Student: The target, a bacterial bAvd-like domain-containing protein, offers a mostly helical site where aromatic rings and methionines lie among lysines and a glutamate. How can a nanobody cover the greasy parts while satisfying the charged ones?

Target sequence: MVPIVHAITHVYKELYQLGKKLPKQDRYGMHRCITEVCLKSLKLAIEAALSVKQEKAPILKKLRVEIGVLKQLVRLLYELNRIPQKAYFGLEQQLCEISKMAGGWSKYADMHKTKGA

Starting nanobody: QVQLVESGGGLVQVGGSLRLSCVVSGSVSSLGFIGWYRQAPGKRREMVADIAMDDDINYAGSVKGRFTISRDNAKKTSYLQMNNVKPEDTGVYYCRLLYGDDYWGQGTQVTVSS

Predicted complex (target, then binder):
Amino acid sequence: MVPIVHAITHVYKELYQLGKKLPKQDRYGMHRCITEVCLKSLKLAIEAALSVKQEKAPILKKLRVEIGVLKQLVRLLYELNRIPQKAYFGLEQQLCEISKMAGGWSKYADMHKTKGA
Amino acid sequence: QVQLVESGGGLVQVGGSLRLSCVVSGSVSSLGFIGWYRQAPGKRREMVADIAMDDDINYAGSVKGRFTISRDNAKKTSYLQMNNVKPEDTGVYYCRLLYGDDYWGQGTQVTVSS
């Protein structure tokens, strides 16, 4: 299994558990949006893994955008005092790791995207 | 922070074998994207082999069939098995990690003698 898929899955599990502790308005509002972006990130990571080498680069660019959005929304949730500092720092640390993985994978894909013609 | 240290270089006879290791230390969760490069004097650094997060492997044409790249994420180590070495394999071998930033080791010398 691709390491970034494992990492995103772990973030999804933590978001799920966090949502169980939130009031309904947050759970079905901003937390739901964050969870949907996380799931989209997971889909893109899997899609990149299953795609042929030449097709990975554009998929990985979309993945990096979704991870960026995810990081910003988690930060916003914290800034609005909807989650505690411990939860925020735990999620942020994992998202930074995921961002580094996606960046490296995207750079690799760019180096090899024209091979195979 | 993140450091890459190559080892296993040295003198090897034409047709012989050598195994290089690259140990990665620091805050790295996996060796998702790691590669080996080499540089002969007066030449630019060139890719020898690399391995992607999804285990896609690429070799330079000049080493295909003779060299094998691998990694062990648990040990944070990549290996380059060099078999049937030729004089043109002489050079300084570097490992490269793509993990947020682009990280390089300091290199290990491989010298192929007749």

Tutor: Every effect on binding here is estimated from computed structures, with no experimental check. Numbering is sequential along each chain rather than by an antibody scheme. At the start, the binder's CDR1 reaches target P3, E97 and Y108, CDR2 spans the N-terminus, K53, W105 and H112, and CDR3 lies along E97 to K107. Each variant is made from the best design so far, the parent, and compared with it.

Student: What do S29G and G32N in CDR1 do, together with L98F in CDR3?

Tutor: They give a predicted gain, and this variant becomes the parent. Binder F98 keeps the leucine's contacts with target G104 and K107 and adds G103, perhaps because glycines leave a flat helix surface that suits a ring. Binder N32 grazes target P3 and M101, while G29 gives up the serine's hydrogen bond to target E97. No substitution can be credited alone.

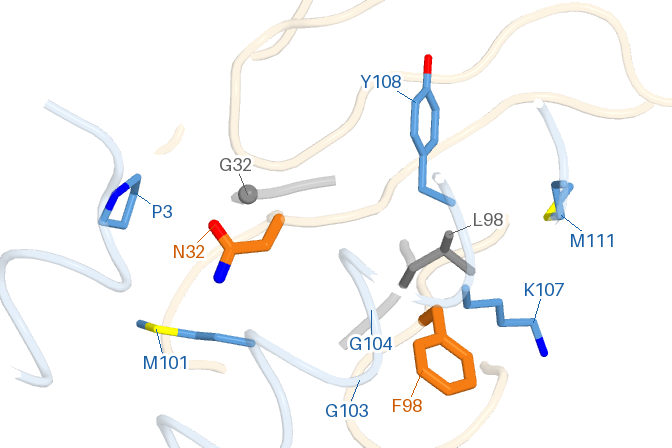
L98F and G32N near target P3, M101, G103, G104 and K107, with old side chains gray, new ones orange and target residues blue. Each close-up shows one of several predicted models, with close polar atoms joined by dashes; the description keeps to bonds found in a majority of the models.

Student: How about D50S and D56E in CDR2, with R96I in CDR3?

Tutor: That variant underperforms in silico, so the parent stays. Binder S50 still hydrogen-bonds to target H112 but no longer packs against it, and E56 loses the aspartate's salt bridge to target K53. R96I removes a positive charge near target K107, but any relief seems outweighed by the other changes.

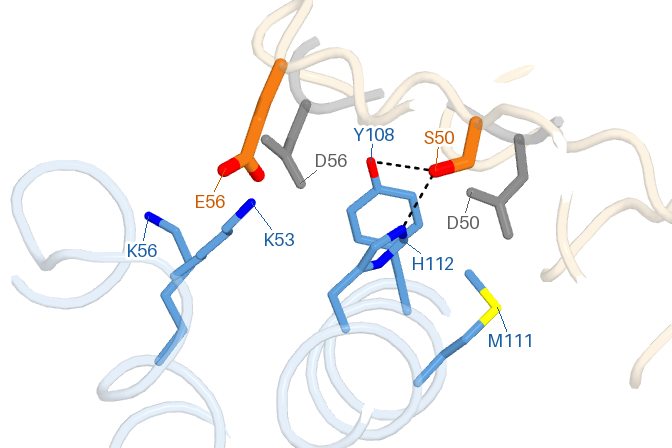
D50S and D56E beside target K53, Y108 and H112.

Student: And D50T and I57L in CDR2, plus Y99F in CDR3?

Tutor: The predicted loss is large. Binder T50 hydrogen-bonds to target Y108 instead of H112, and position 57 stays peripheral. Binder F99 still rests against target E97 and K100, but lacks the hydroxyl to bond with E97. Either missing hydrogen bond could matter.

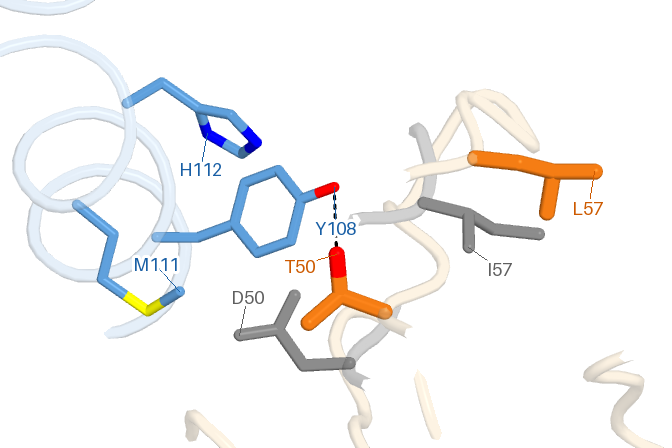
D50T and I57L with target Y108, M111 and H112.

Student: What follows from S30L and F33A in CDR1, with F98H?

Tutor: By the model, this variant is less likely to bind. Binder F33 covers target G104, K107, Y108 and M111, whereas alanine reaches only Y108. Binder H98 trades target G103 for M111, and L30 picks up target P3. That added contact apparently cannot offset replacing the phenyl rings with a methyl and a more polar ring.

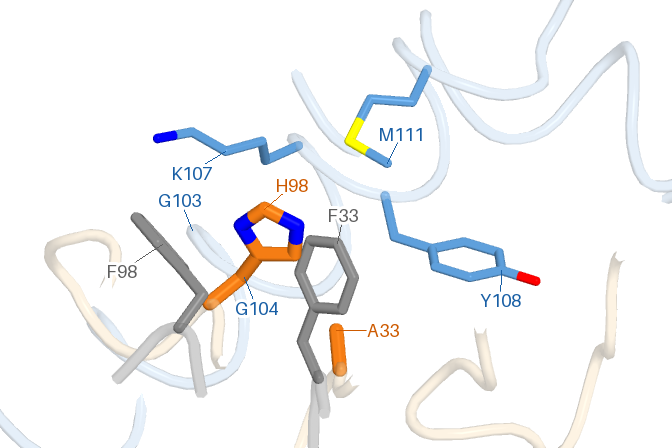
F33A and F98H against target G104, K107, Y108 and M111.

Student: Suppose the substitutions are D56R, R96L and Y99N.

Tutor: A large predicted loss follows. The model cannot place this binder reliably, so there are no new contacts to read. In the parent, binder D56 pairs with target K53, where arginine might be repelled, and asparagine may be too short to reproduce the tyrosine's bond to target E97.

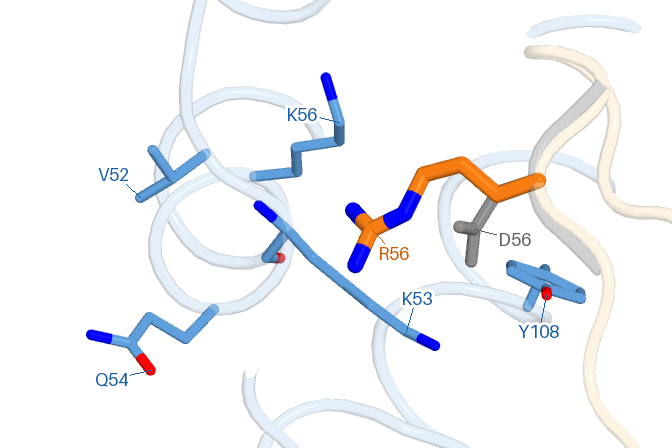
D56R laid onto the parent's pose, near target K53, K56 and Y108.

Student: What about A52L and M53F in CDR2, with F98I?

Tutor: It underperforms badly in silico. Binder M53 nestles among target V2, P3, I4, M101 and W105, but phenylalanine misses I4 and M101, suggesting that a flexible chain reaches where a rigid ring cannot. Binder L52 adds target W105, while I98 retains only target K107. The salt bridge from binder D54 to target K56 also disappears.

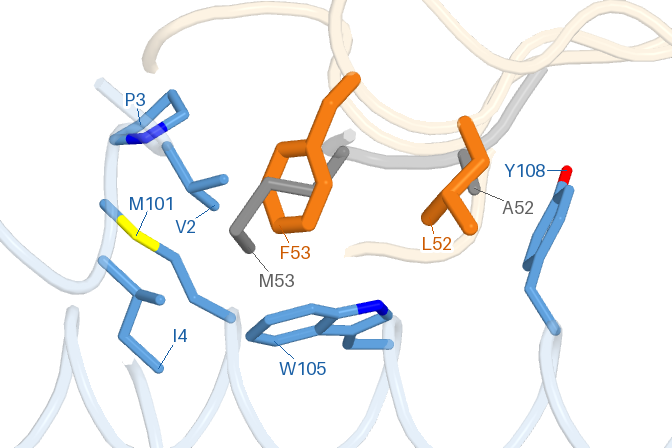
M53F and A52L among target V2, P3, I4, M101 and W105.

Student: How does F33V fare alongside A52S and D54N in CDR2?

Tutor: This variant outperforms the parent in silico and replaces it. Binder V33 sits against target W105 and Y108, a narrower footprint than the phenylalanine's. Binder S52 keeps the alanine's packing on target Y108 and adds a hydrogen bond to W105. N54 gives up the salt bridge to target K56, and binder D56 loses its bridge to target K53. A better fit around the target's aromatic rings may outweigh those charge pairs.

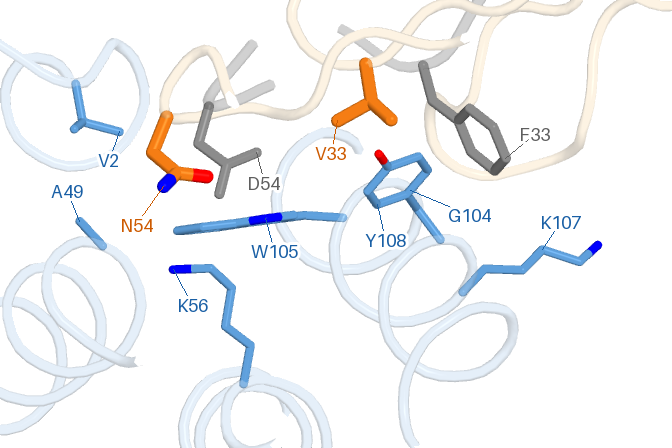
F33V and D54N near target K56, W105 and Y108.

Student: What if V33F is combined with M53F and N54I?

Tutor: Binding becomes far less likely, by the model. Binder F33 touches the same target rings as valine, and I54 loses the asparagine's faint contacts. Binder F53 again misses target I4 and M101, which strengthens the suspicion that methionine fits better, without isolating it.

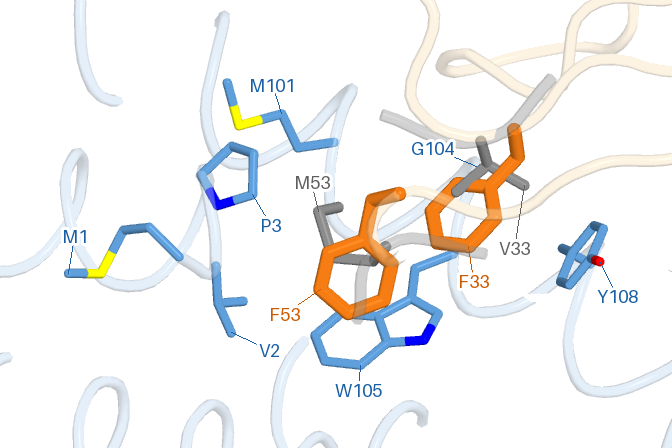
M53F and V33F with target V2, P3, M101, W105 and Y108.

Student: And N32V in CDR1, with F98Y and G100L in CDR3?

Tutor: That is a predicted loss, and the contacts don't explain it. Binder V32 adds target M101, and Y98 keeps the phenylalanine's partners. Binder L100 preserves the backbone hydrogen bond to target K100, packs against that lysine and adds a backbone bond with K107. More contacts need not mean a better design.

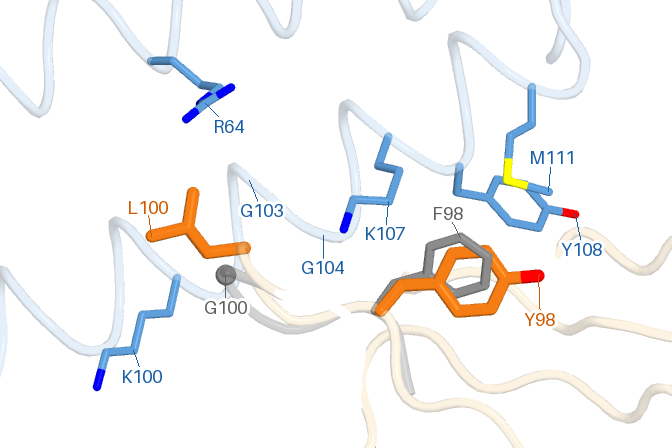
F98Y and G100L along target K100, G104, K107 and Y108.

Student: What happens with G29R, D50T and D56N?

Tutor: The variant falls far behind in silico, with no dependable bound arrangement. In the parent, binder G29 makes a backbone hydrogen bond with target E97, D50 bonds to target Y108 and H112, and D56 only brushes the surface. Arginine might seem a natural partner for the glutamate, but the loop may lack room for it.

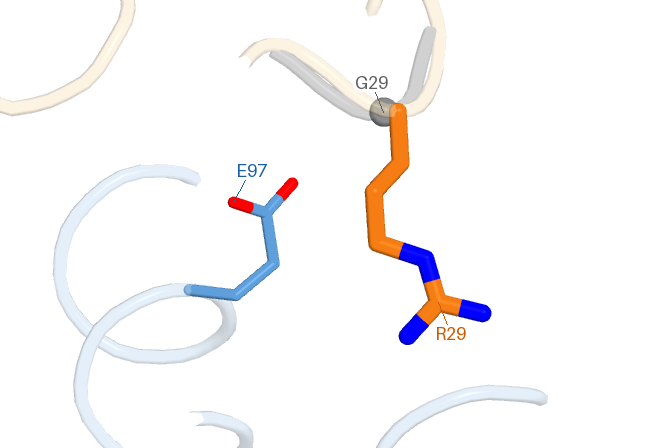
G29R laid onto the parent's pose beside target E97.

Student: And just G29P with D50T?

Tutor: This too is a large predicted loss, and the binder's placement is uncertain. Proline restricts the backbone and has no amide hydrogen, which could disturb the bond with target E97. Threonine lacks the carboxylate that engages both target Y108 and H112. D50T recurs in large losses, though always with other substitutions.

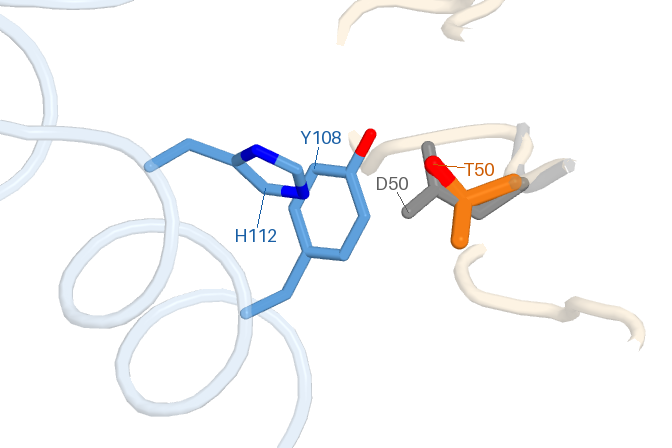
D50T overlaid on the parent's pose near target Y108 and H112.

Student: Where do S52R and N58L in CDR2, plus Y99F, lead?

Tutor: To a variant much less likely to bind, by the model, which finds no convincing complex. Each replaced residue makes hydrogen bonds in the parent: binder S52 to target W105, N58 to target K53 and Y108, and Y99 to target E97. Leucine and phenylalanine side chains cannot supply those bonds, and arginine may crowd the serine's space.

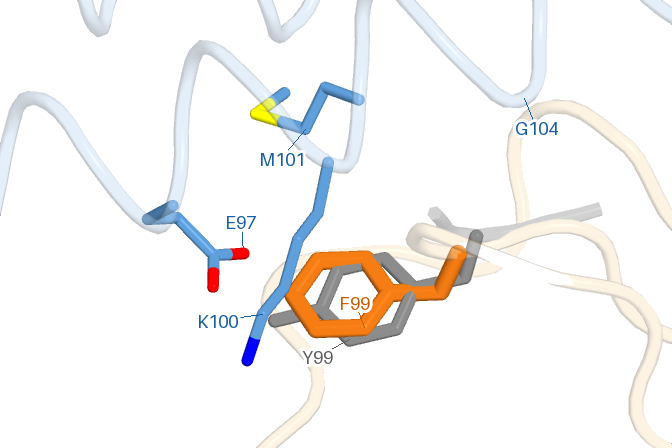
Y99F laid onto the parent's pose, with target E97, K100 and M101.

Student: What comes of V33M, F98W and G100W?

Tutor: A large predicted loss. Binder M33 adds target G104, but W98 loses it. Binder W100 leans on target K100 without the glycine's backbone hydrogen bond, and binder M53 loses target M101. The extra bulk plausibly shifts the loops out of their close fit with the helix.

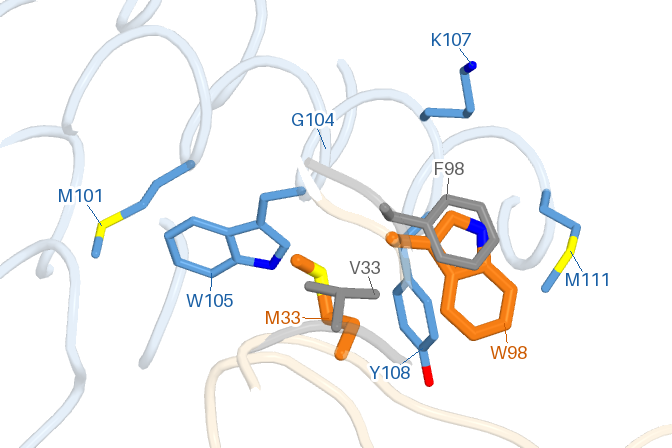
F98W and V33M beside target G104, W105, K107 and Y108.

Student: How about S30T, V33T and F98K?

Tutor: In silico it underperforms severely, leaving no trustworthy structure of the complex. Binder S30 has no steady partner to lose. V33T would put a hydroxyl where valine meets the target's rings, and F98K would replace a broadly packed ring with a positive charge near target K107. Either could be costly.

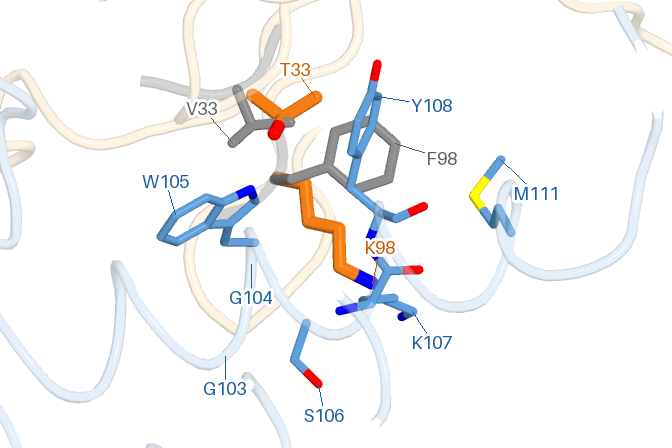
F98K and V33T overlaid on the parent's pose near target W105, K107, Y108 and M111.

Student: What does S52R do when paired with Y99V?

Tutor: The pair brings a large predicted loss, and the model settles on no clear binding position. Judging from the parent, arginine may be too big beside target W105 and Y108, while valine offers neither the tyrosine's hydroxyl for target E97 nor its broad face for K100.

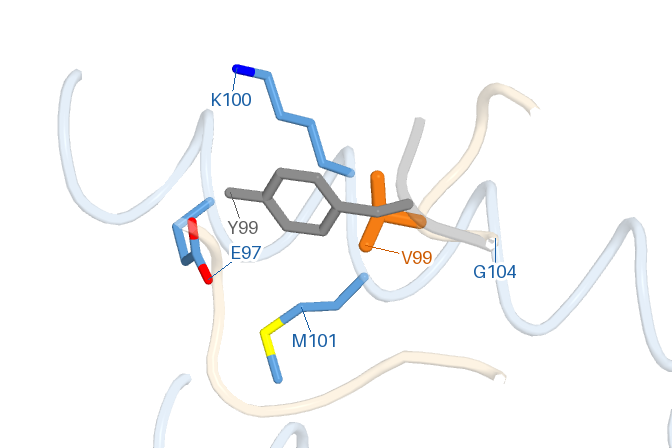
Y99V laid onto the parent's pose near target E97 and K100.

Student: And R96I with D102L, both in CDR3?

Tutor: This variant is more likely to bind, by the model, and becomes the parent. Binder R96 touches target M111 but holds a like charge near K107, whereas I96 has no steady contact. Binder L102 gives up the aspartate's salt bridge to target K107 yet still packs against it, as a lysine's hydrocarbon stem allows. Removing the repulsion may make that bridge dispensable. R96I also appears in an earlier losing variant, so the credit belongs to the pair.

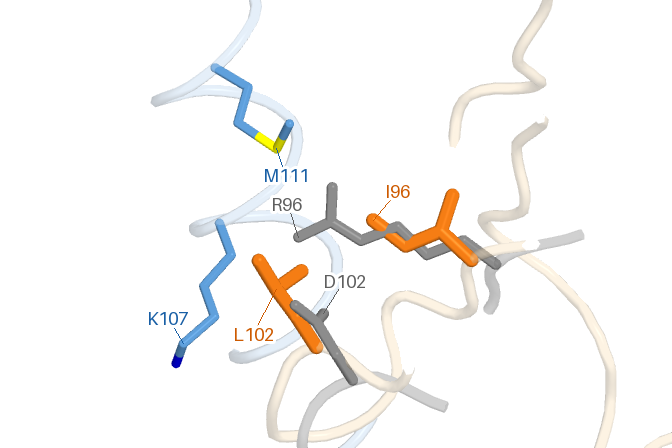
D102L and R96I beside target K107 and M111.

Student: What is the effect of S52Q, N58S and F98V?

Tutor: The predicted loss is large. Binder S58 only skims target K53, losing the asparagine's bonds to K53 and Y108, and binder V98 no longer reaches target K107 or M111. Binder Q52 bonds to target W105 but leaves Y108. New polar contacts elsewhere, including a salt bridge from binder D50 to target K53, apparently do not compensate.

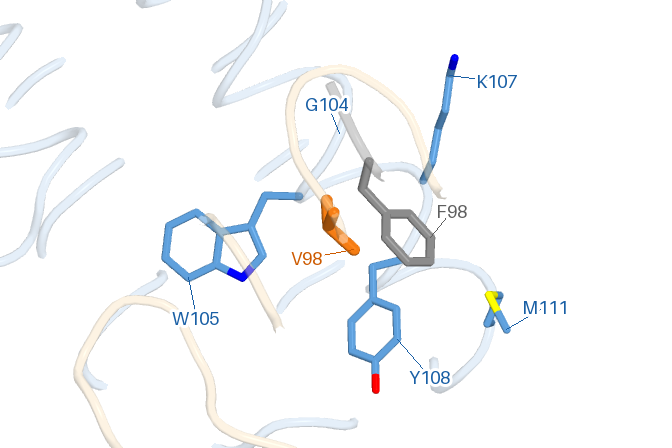
F98V against target G104, K107, Y108 and M111.

Student: How do G29A, N54F and N58A turn out?

Tutor: They underperform by a wide margin in silico. Faint contacts become firmer, with binder A29 against target E97 and F54 against target V2, A49 and W105. However, binder A58 cannot hydrogen-bond to target K53 or Y108 and scarcely reaches H112, a plausible source of the loss.

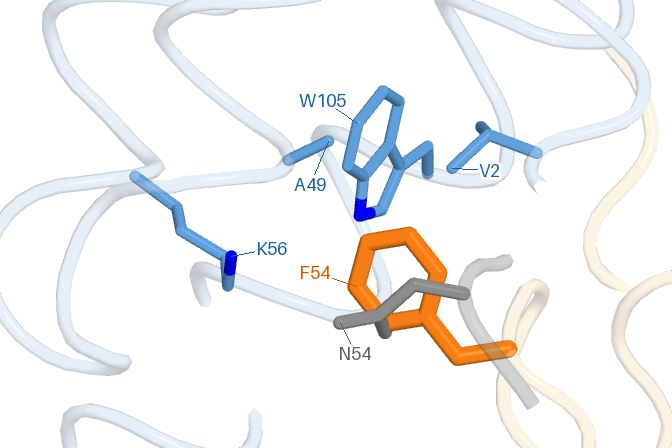
N54F among target V2, A49, K56 and W105.

Student: What about S52Y with D56S?

Tutor: The model makes this variant far less likely to bind and cannot position it with confidence. Binder D56 only grazes target Y108 in the parent, while S52 sits against that ring, so crowding by the new tyrosine is the likelier explanation.

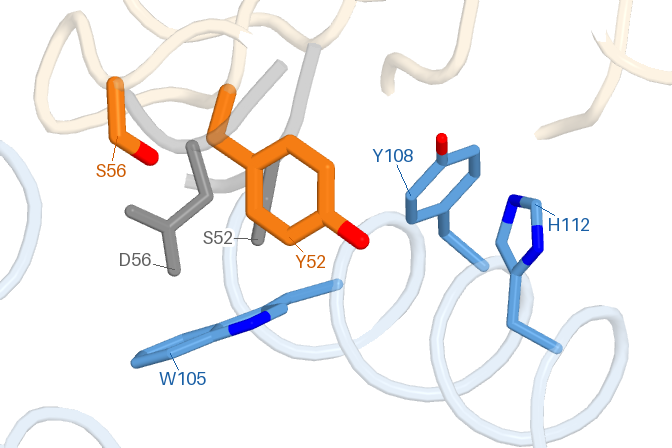
S52Y and D56S laid onto the parent's pose near target W105, Y108 and H112.

Student: Which design is best overall?

Tutor: The one carrying S29G, G32N, F33V, A52S, D54N, R96I, L98F and D102L. It shows a large predicted gain over the start, and its interface is modelled with confidence.

Final nanobody: QVQLVESGGGLVQVGGSLRLSCVVSGSVGSLNVIGWYRQAPGKRREMVADISMNDDINYAGSVKGRFTISRDNAKKTSYLQMNNVKPEDTGVYYCILFYGDLYWGQGTQVTVSS

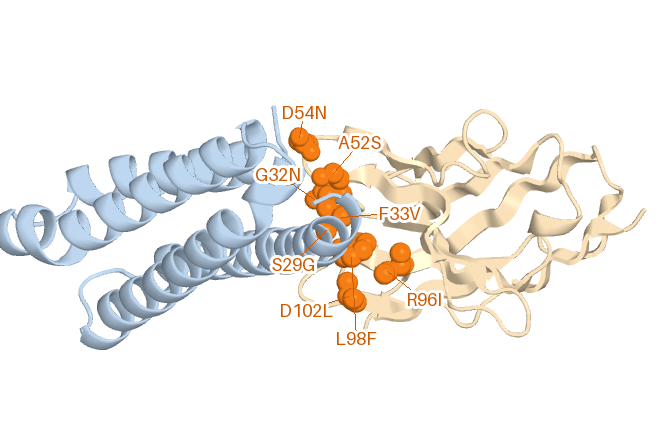
The whole final complex, with the target pale blue, the binder pale orange and side chains that differ from the start as orange spheres.

Student: So what does this target want from a binder?

Tutor: The predictions favor closely fitted hydrophobic packing, though every variant combines substitutions, so single-position preferences are inferences. A flexible methionine at binder position 53 fits among target V2, P3, I4, M101 and W105. Phenylalanine at binder 98 covers target G104, K107, Y108 and M111, while valine at 33 and a small serine at 52 rest against target Y108.

Around that packing, they favor specific hydrogen bonds: binder D50 to target Y108 and H112, binder N58 to target K53 and Y108, binder Y99 to target E97, and the backbone of binder G100 to that of target K100. Near target K107, they prefer the binder's neutral I96 and L102 together over the original charged pair.

They disfavor large side chains at binder 52, phenylalanine at 53, the tested alternatives to phenylalanine at 98, and replacing the polar groups at 50, 58 and 99. The salt bridges from binder 54, 56 and 102 appear expendable, and extra contacts alone do not assure better predicted binding.